# Antibody variants against a fungal KH domain

An arginine near the start of a helix, flanked by an aspartate and an asparagine, marked the site on the target, the KH domain of K homology domain-containing protein 4 from Mycosarcoma maydis. All structures and outcomes here came from computational prediction, with nothing measured at the bench.

Target sequence: FEVRFQIELANEHREFISGKKNGKVNKVMKQCGVRIKFETFNDYNFLIDVSGNDRNGVLQGLGLLQEELP

Starting antibody Fv: VH: EVQLVQSGAEVKKPGESLKISCKGSGYGLTVVPMGWVRQMPGKGLEWMGDIIMVLNIINYSEKFKVQVTISADKSISTAYLQWSSLKASDTAMYYCARNMLLEETKIPVGIAYWGQGTLVTVSS VL: DIVMTQTPLSLSVTPGQPASISCRSSQSLVAVTGDNTLHWYLQKPGQSPQLLIYKASTRASGVPDRFSGSGSGTDFTLKISRVEAEDVGVYYCSQMGSLSETFGQGTKVEIK

Backbone model:
């Protein structure tokens, strides 16, 4: 029973959200017990895929990533 | 401050359709679920389902999955609960219910905000 | 789905005396993060429910310190050290699981 969320975002936000060498994303994954994957969608947008076995962890992870949006 | 304002009381007959609403304010769109809780007269609380408006992700209780439709209009921060054909057993108080994430840690804390309730009465 | 079982379903308490409510879940409520995803609500007569305790033991803002929550995993307890008239109502535990939330049956607390 895996919970998965995908979010489409503008490519200009990708490095800001992930942090230097994915440092921000790695902290979120460890803290919330989730997997986060960045996927290229097109020339303008990318997808963030947040998944895990616990809805609380996935919601927390999404909330932390949302703080990084402009 | 966060406020949840529900649509007014309804008196309906069996077989009629109904859509009730819950408008949130004092908070921007987030990944926080907005849900619905039923309370039949003299009975306990029953979680019906919720929606994460920004993602359009809807989760239903198995009991209510085929009985109601949950939807939202994120442009006005409003969630809806809808019946296609009401039954007398749908007579109840319906609360909208918003979860909260703690400010810094984003840890979920359950249903921190409740609407005032919408009383739905279904009788011939 | 996770089943939440409260005991007792009804309490009649002499003013100033303690009260204790038990909530048991059919599955562990410990999240991957280590937090217990168990919450307590109070519904006073004629009112909407209000959050009382979250994550098993943390009081919500404005909740008096006579309310305390404890427990972990599958067994949880809400205690009121000295019941007051304003504490009358129905107490619910709830869990926020992987796909759903569920409430216990409720415990009605009355003053005798």
């Amino acid at each position: 029973f895996e919970v998965r969320f995908q979010i489409e975002l503008a490519n200009e936000h990708r490095e800001f959200i992930s942090g230097k060498k994915n440092g921000k994303v790695n902290k979120v994954m460890k803290q919330c017990g989730v997997r986060i994957k960045f996927e290229t969608f097109n020339d303008y947008n990318f997808l963030i895929d947040v998944s895990g076995n616990d809805r609380n962890g996935v919601l927390q992870g999404l909330g932390l990533l949302q703080e990084e949006l402009p | 401050e966060v406020q949840l304002v529900q649509s007014g009381a309804e008196v309906k007959k069996p077989g009629e359709s109904l859509k009730i609403s819950c408008k949130g304010s004092g908070y921007g769109l987030t990944v926080v679920p907005m849900g619905w809780v039923r309370q039949m007269p003299g009975k306990g609380l029953e979680w019906m389902g919720d929606i994460i408006m920004v993602l359009n992700i809807i989760n239903y209780s198995e009991k209510f999955k085929v009985q109601v439709t949950i939807s939202a209009d994120k442009s006005i921060s409003t969630a809806y609960l809808q019946w296609s054909s009401l039954k007398a057993s749908d007579t109840a108080m319906y609360y909208c219910a918003r979860n909260m994430l703690l400010e810094e840690t984003k840890i979920p804390v359950g249903i921190a905000y409740w609407g005032q309730g919408t009383l739905v009465t279904v009788s011939s | 789905d996770i089943v939440m079982t409260q005991t007792p379903l009804s309490l009649s308490v002499t003013p100033g005396q303690p009260a204790s409510i038990s909530c048991r879940s059919s599955q562990s409520l410990v999240a991957v993060t280590g937090d217990n995803t168990l919450h307590w609500y109070l519904q006073k007569p004629g009112q909407s429910p209000q959050l009382l305790i979250y994550k098993a033991s943390t009081r919500a803002s404005g909740v008096p310190d006579r309310f305390s929550g404890s427990g972990s995993g599958t067994d949880f307890t809400l205690k009121i050290s000295r019941v007051e008239a304003e504490d009358v109502g129905v107490y619910y535990c709830s869990q926020m699981g992987s796909l759903s939330e569920t409430f216990g049956q409720g415990t009605k607390v009355e003053i005798k």

Binder residues carry H: (heavy) or L: (light) and are numbered sequentially along each chain; target residues have no prefix. At the outset, H:Asp50 formed a salt bridge with that arginine, Arg55. CDR-H2 covered the strand residues Phe5 and Ile7, CDR-H1 and CDR-H3 lay along the helix, and the light chain reached Phe1, Val3, Cys32, Asp54 and Asn56. Each variant was compared with the working design, the best up to that point.

## 1. L:p.Met96Asn

The L:p.Met96Asn variant's predicted affinity for the target decreased. In CDR-L3, L:Met96 had made a backbone hydrogen bond to Asn56. The asparagine could not be placed reliably, leaving the cause uncertain, and the starting design was kept.

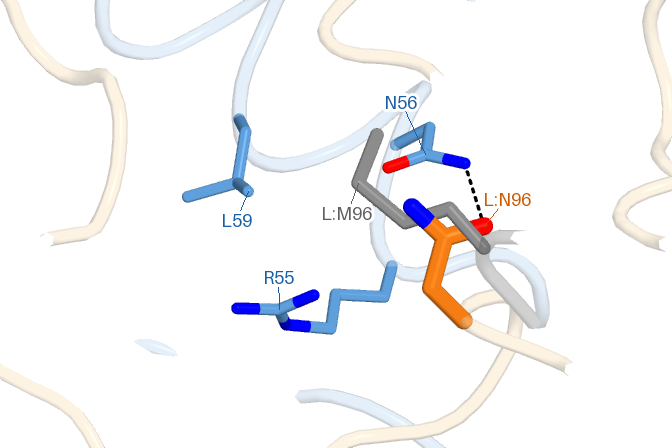
L:p.Met96Asn is shown near Arg55, Asn56 and Leu59, with the old side chain gray, the new one orange and target residues blue. Here and below, any dashes link polar atoms that lie close in one sampled model; the description keeps to bonds found in a majority of the models.

## 2. L:p.Thr37Ser

With L:p.Thr37Ser, the modelled complex seemed about as tightly bound. The CDR-L1 threonine had rested against Asn56, whereas serine, a methyl group smaller, hydrogen-bonded to it. This apparently even trade was not adopted.

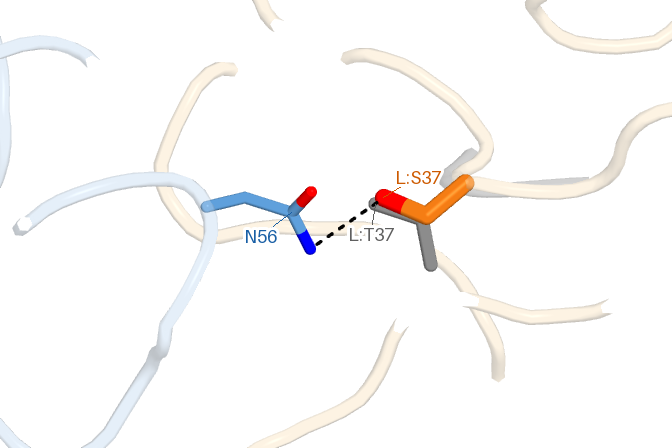
L:p.Thr37Ser is shown beside Asn56.

## 3. H:p.Ile107Leu

When it came to H:p.Ile107Leu, predicted binding stayed about where it was. Isoleucine in CDR-H3 had only grazed Gln60. Leucine packed against it, but more hydrocarbon beside this polar residue seemed to add little, so isoleucine remained.

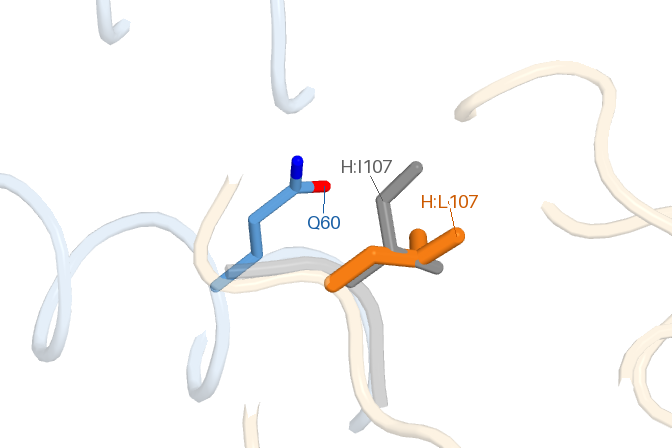
H:p.Ile107Leu is shown beside Gln60.

## 4. H:p.Leu55Met and L:p.Thr33Trp

With H:p.Leu55Met and L:p.Thr33Trp together, affinity was expected to stay put. The CDR-H2 methionine kept leucine's contact with Ile7 and added Phe5. In CDR-L1, tryptophan exchanged threonine's Cys32 contact for Asn56, Gly57 and Gln60, while H:Val31 gained packing on Gln66. The broader contact brought no evident advantage, and neither mutation was kept.

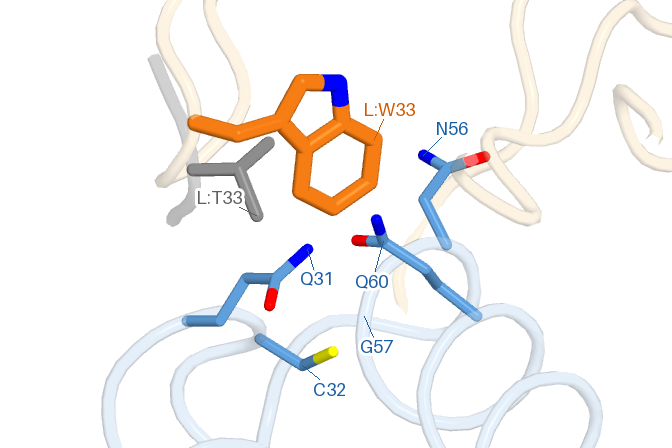
L:p.Thr33Trp is shown with Gln31, Cys32, Asn56, Gly57 and Gln60.

## 5. L:p.Gly97Ile

Applied to this binder, L:p.Gly97Ile was predicted to benefit binding. The CDR-L3 glycine had scarcely reached Arg55; isoleucine packed on Asp54 and made a backbone-to-backbone hydrogen bond with Arg55. A branched residue may have steadied the flexible loop. Elsewhere, L:Ala31 settled against Asn56 and H:Val31 against Gln66, although L:Met96 lost its bond to Asn56. This became the working design.

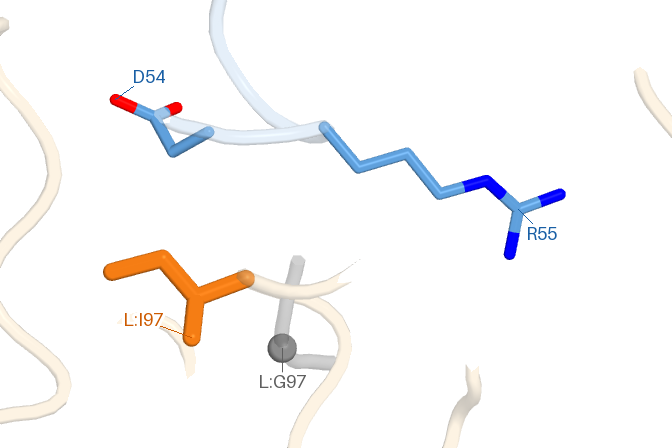
L:p.Gly97Ile is shown with Asp54 and Arg55.

## 6. H:p.Ile107Lys

The modelled interaction of the H:p.Ile107Lys variant gained strength over the working design. Where isoleucine had brushed Gln60, lysine lay against Asn56 and Gln60 and formed a salt bridge with Asp54. Since leucine had made no difference earlier, the charge probably mattered. Nearby packing shifted, with H:Pro108 gaining Gln60 and H:Lys106 leaving Gln60 and Gly63. The mutation was carried forward.

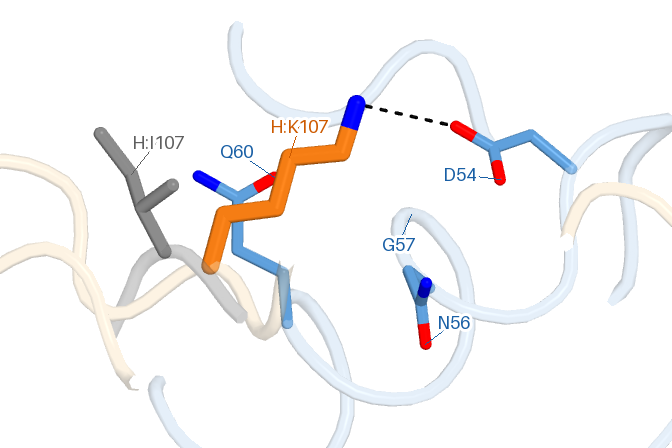
H:p.Ile107Lys is shown with Asp54, Asn56, Gly57 and Gln60.

## 7. L:p.Met96Asn and L:p.Ser98Ala

Predicted affinity increased in the variant combining L:p.Met96Asn and L:p.Ser98Ala. Methionine by then only skimmed Asp54, Arg55 and Asn56, whereas asparagine hydrogen-bonded to Asn56 through backbone and side chain. Alanine traded serine's faint contacts with Val3 and Arg55 for packing on Phe1, and L:Glu101 gained a salt bridge to Arg55.

Both mutations were retained. Asparagine alone had fared worse in variant 1, so the difference could have come from the alanine, the changed background including L:Ile97, or both.

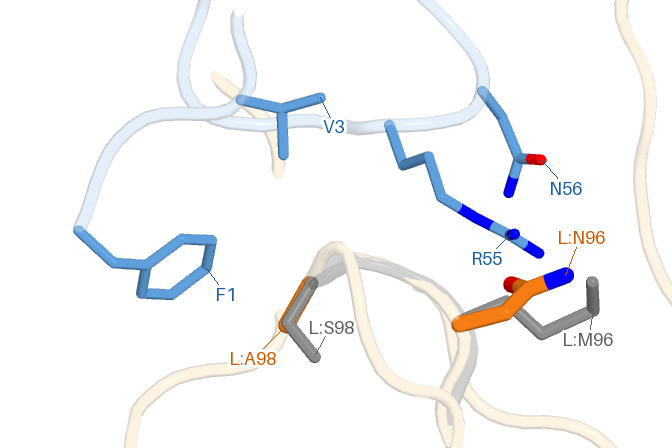
L:p.Ser98Ala and L:p.Met96Asn are shown with Phe1, Val3, Arg55 and Asn56.

## 8. L:p.Gln27Gly and L:p.Val32Ser

With L:p.Gln27Gly and L:p.Val32Ser, the computed complex seemed just as tightly bound. In CDR-L1, glycine gave up a marginal Phe1 contact, and serine replaced valine's packing on Gly33 with hydrogen bonds to Gly33 and Asn53. L:Val30 also bonded to Asn53, but L:Leu99 lost Val3. Gains and losses may have cancelled, and the pair was set aside.

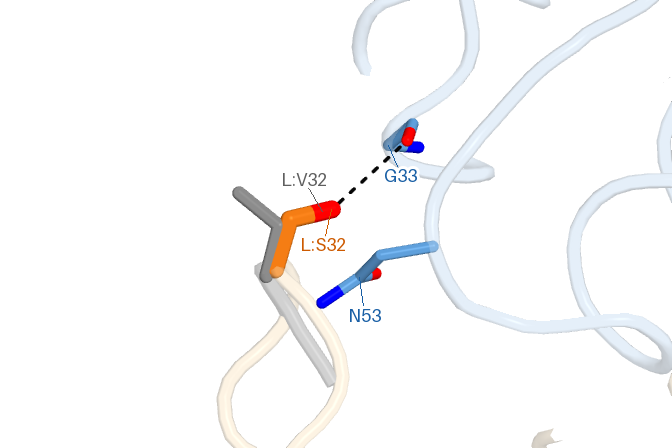
L:p.Val32Ser is shown with Gly33 and Asn53.

## 9. L:p.Thr33Asp

As for L:p.Thr33Asp, predicted binding held level. Threonine had sat at the fringe of Gln31, Cys32 and Gly33, and aspartate put a negative charge near Asp54. The contacts did not explain why this like-charge pairing carried no clear penalty. Threonine stayed.

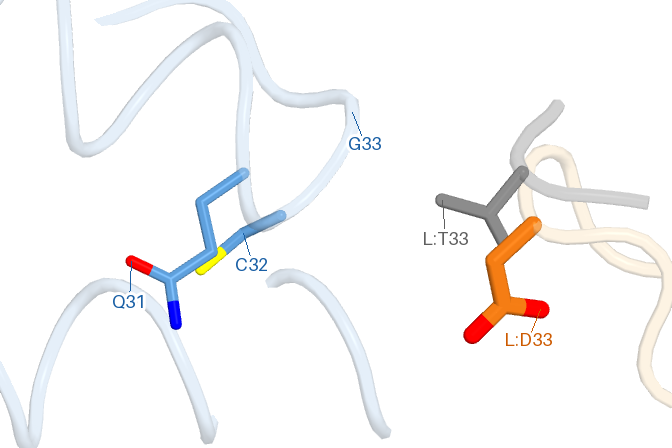
L:p.Thr33Asp is shown with Gln31, Cys32 and Gly33.

## 10. L:p.Val32Phe

After L:p.Val32Phe, affinity was expected to remain much the same. In place of valine's Gly33 contact, phenylalanine met Phe1, Gly52 and Asn53, with a backbone hydrogen bond to the last. Other contacts formed, but H:Asn59 lost Phe5. Like the serine result, this suggested a permissive position, and valine was kept.

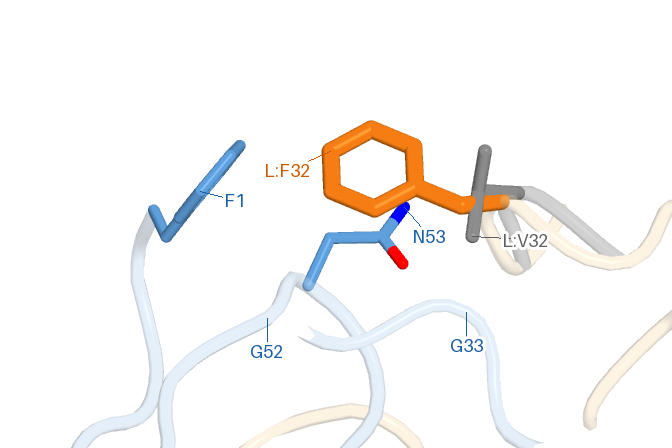
L:p.Val32Phe is shown with Phe1, Gly33, Gly52 and Asn53.

## 11. H:p.Val31Glu

In this binder, H:p.Val31Glu was predicted to be detrimental to binding. The CDR-H1 valine had nestled against Leu62 and Gly63, while glutamate merely grazed Gln66, and H:Lys106 lost Leu64. This nonpolar stretch of helix probably offered little to a carboxylate, which is costly to remove from water. The mutation was dropped.

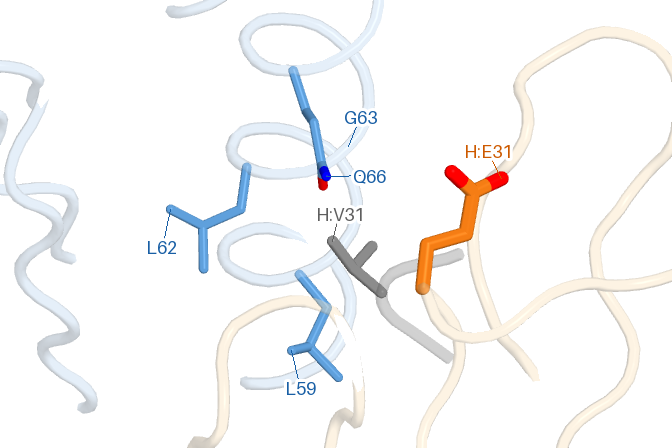
H:p.Val31Glu is shown with Leu59, Leu62, Gly63 and Gln66.

## 12. H:p.Lys107Leu and H:p.Pro108Trp

With H:p.Lys107Leu and H:p.Pro108Trp, the modelled interaction lost a great deal of strength against the working design. Leucine kept only Gln60, forfeiting the Asp54 salt bridge. Tryptophan retained proline's contacts with Asn56 and Leu59, swapped Gln60 for Arg55 and made a backbone hydrogen bond to Asn56. A salt bridge gained between H:Lys106 and Glu67 did not compensate. Lost charge, lost proline rigidity or added bulk could each have contributed, and both mutations were discarded.

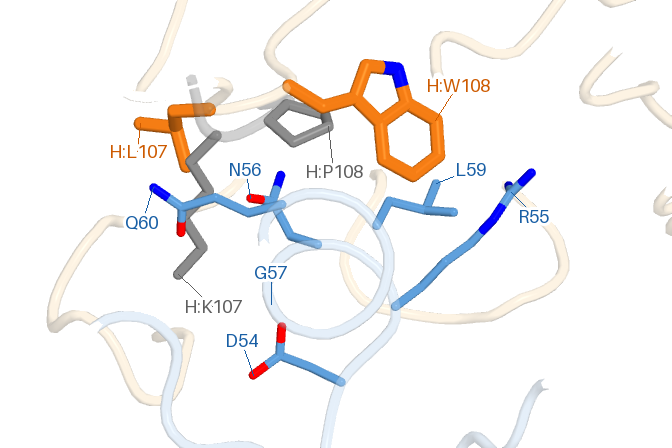
H:p.Pro108Trp and H:p.Lys107Leu are shown with Asp54, Arg55, Asn56, Leu59 and Gln60.

## 13. H:p.Leu55Phe

The H:p.Leu55Phe variant's computed affinity increased. Leucine had packed on Ile7 alone, but phenylalanine spanned Ile7 on the strand and Gln66 on the helix, a reach methionine had not shown. That bridging plausibly explained the gain, despite H:Lys106 losing Leu64. Phenylalanine joined the working design.

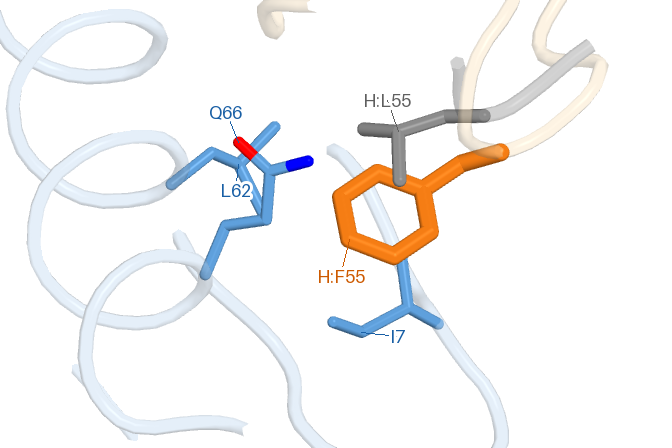
H:p.Leu55Phe is shown with Ile7, Leu62 and Gln66.

## 14. H:p.Phe55Trp and L:p.Leu99Gly

With H:p.Phe55Trp and L:p.Leu99Gly, the modelled complex seemed more loosely bound. Tryptophan preserved the Ile7 and Gln66 contacts and added Leu9. The CDR-L3 leucine had covered Val3 and Phe5, whereas glycine hardly reached Val3 and Arg55. Lost hydrophobic packing was a likely cause, though neither mutation was tried alone. Neither was kept.

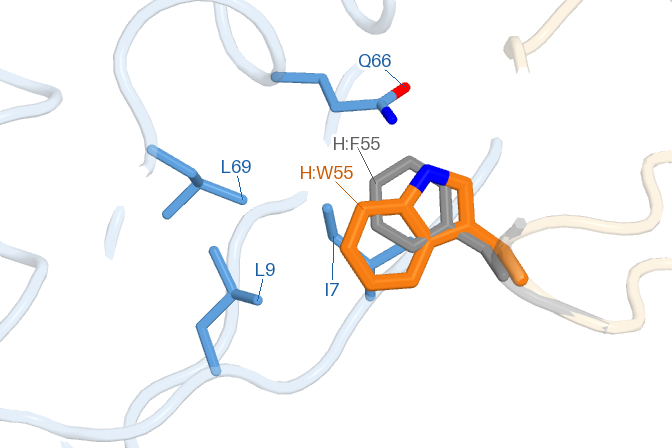
H:p.Phe55Trp is shown with Ile7, Leu9, Gln66 and Leu69.

## 15. H:p.Val31Ile

When it came to H:p.Val31Ile, predicted binding was essentially unchanged. Isoleucine held valine's contacts with Leu62 and Gly63 and extended to Leu59. Set beside the glutamate result, this suggested that nonpolar character mattered more than exact size. Valine remained.

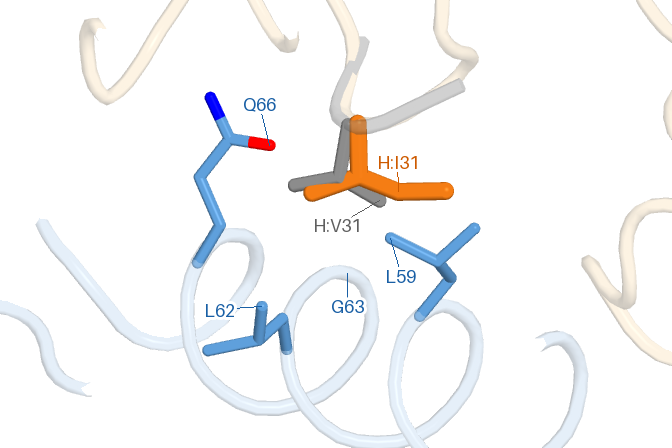
H:p.Val31Ile is shown with Leu59, Leu62, Gly63 and Gln66.

## 16. H:p.Leu29Ile

Following H:p.Leu29Ile, affinity was expected to stay put. Both isomers made only glancing contact with Gln66 from CDR-H1, so moving the branch point probably changed little that faced the target. Leucine was retained.

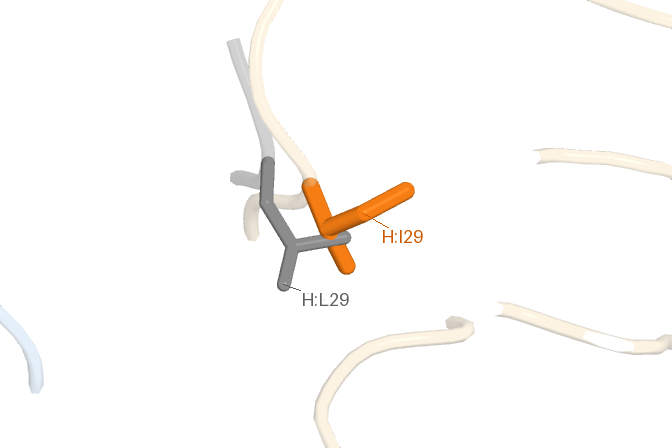
H:p.Leu29Ile is shown with no target residue near enough to draw.

## 17. L:p.Ile97Trp

Applied to the working design, L:p.Ile97Trp was predicted to be highly detrimental to binding. Tryptophan kept the Asp54 packing and the backbone bond to Arg55 but exchanged Phe1 for Asn53. Across the interface, H:Val31 lost Gly63, H:Ile52 lost Leu59 and H:Val54 lost Gln66, while CDR-H1 gained backbone bonds to Gln66. The bulky indole may have shifted how the whole Fv sat. Isoleucine stayed.

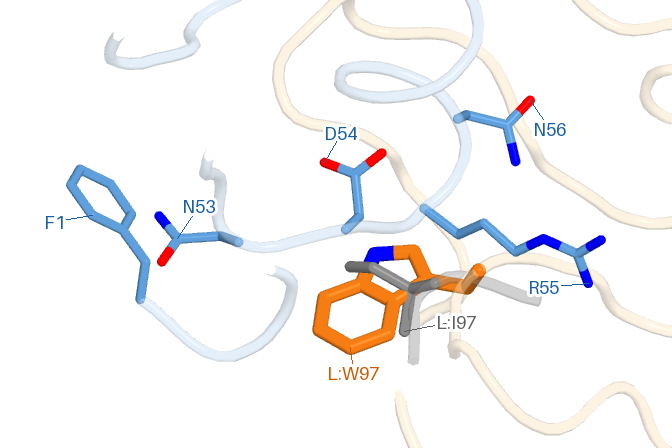
L:p.Ile97Trp is shown with Phe1, Asn53, Asp54, Arg55 and Asn56.

## 18. H:p.Val109Ile

The modelled interaction of the H:p.Val109Ile variant kept the strength of the working design. Either CDR-H3 residue only brushed Asn56, so the extra carbon apparently found nothing to pack against. The mutation was not adopted.

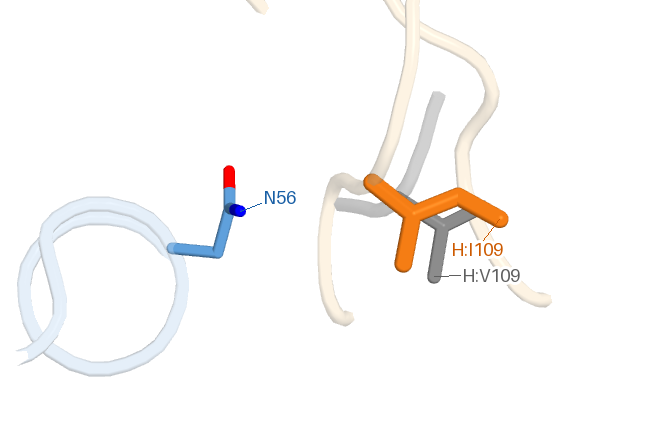
H:p.Val109Ile is shown beside Asn56.

## The final design and what the predictions favored

Variant 13 was the best overall, with a confidently modelled interface and far better predicted binding than the start. It carried H:p.Leu55Phe, H:p.Ile107Lys, L:p.Met96Asn, L:p.Gly97Ile and L:p.Ser98Ala.

Final antibody Fv: VH: EVQLVQSGAEVKKPGESLKISCKGSGYGLTVVPMGWVRQMPGKGLEWMGDIIMVFNIINYSEKFKVQVTISADKSISTAYLQWSSLKASDTAMYYCARNMLLEETKKPVGIAYWGQGTLVTVSS VL: DIVMTQTPLSLSVTPGQPASISCRSSQSLVAVTGDNTLHWYLQKPGQSPQLLIYKASTRASGVPDRFSGSGSGTDFTLKISRVEAEDVGVYYCSQNIALSETFGQGTKVEIK

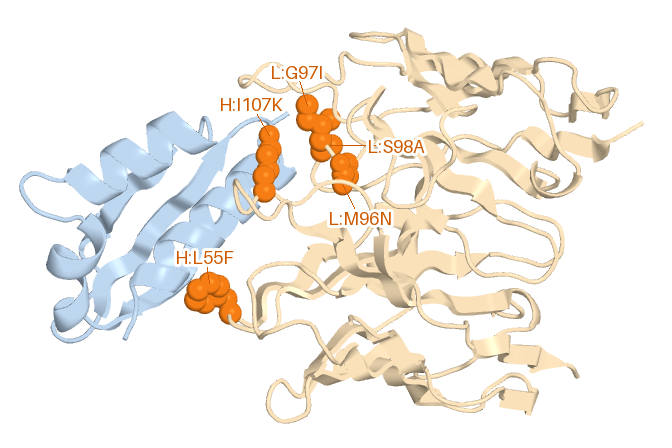
The whole final complex is shown with the target pale blue, the binder pale orange and side chains that differ from the start as orange spheres.

Around Asp54, Arg55 and Asn56, the predictions favored complementary charges and hydrogen bonds: positive H:Lys107 for Asp54, and acidic H:Asp50 and L:Glu101, neither of them varied, for Arg55. Medium-sized, branched L:Ile97 suited the space beside them. L:Asn96 supplied an amide for Asn56, but was favored only in a design that also held L:Ile97, L:Ala98 and H:Lys107.

Elsewhere they favored nonpolar cover: aromatic H:Phe55 between Ile7 and Gln66, H:Val31 or an isoleucine against Leu62 and Gly63, and probably L:Leu99 over Val3 and Phe5 and compact H:Pro108 on the helix. The CDR-L1 mutations offered little, even when they added contacts. The predictions argued against a carboxylate replacing H:Val31, tryptophan replacing L:Ile97, and the paired changes that removed either H:Lys107 and H:Pro108 or H:Phe55 and L:Leu99.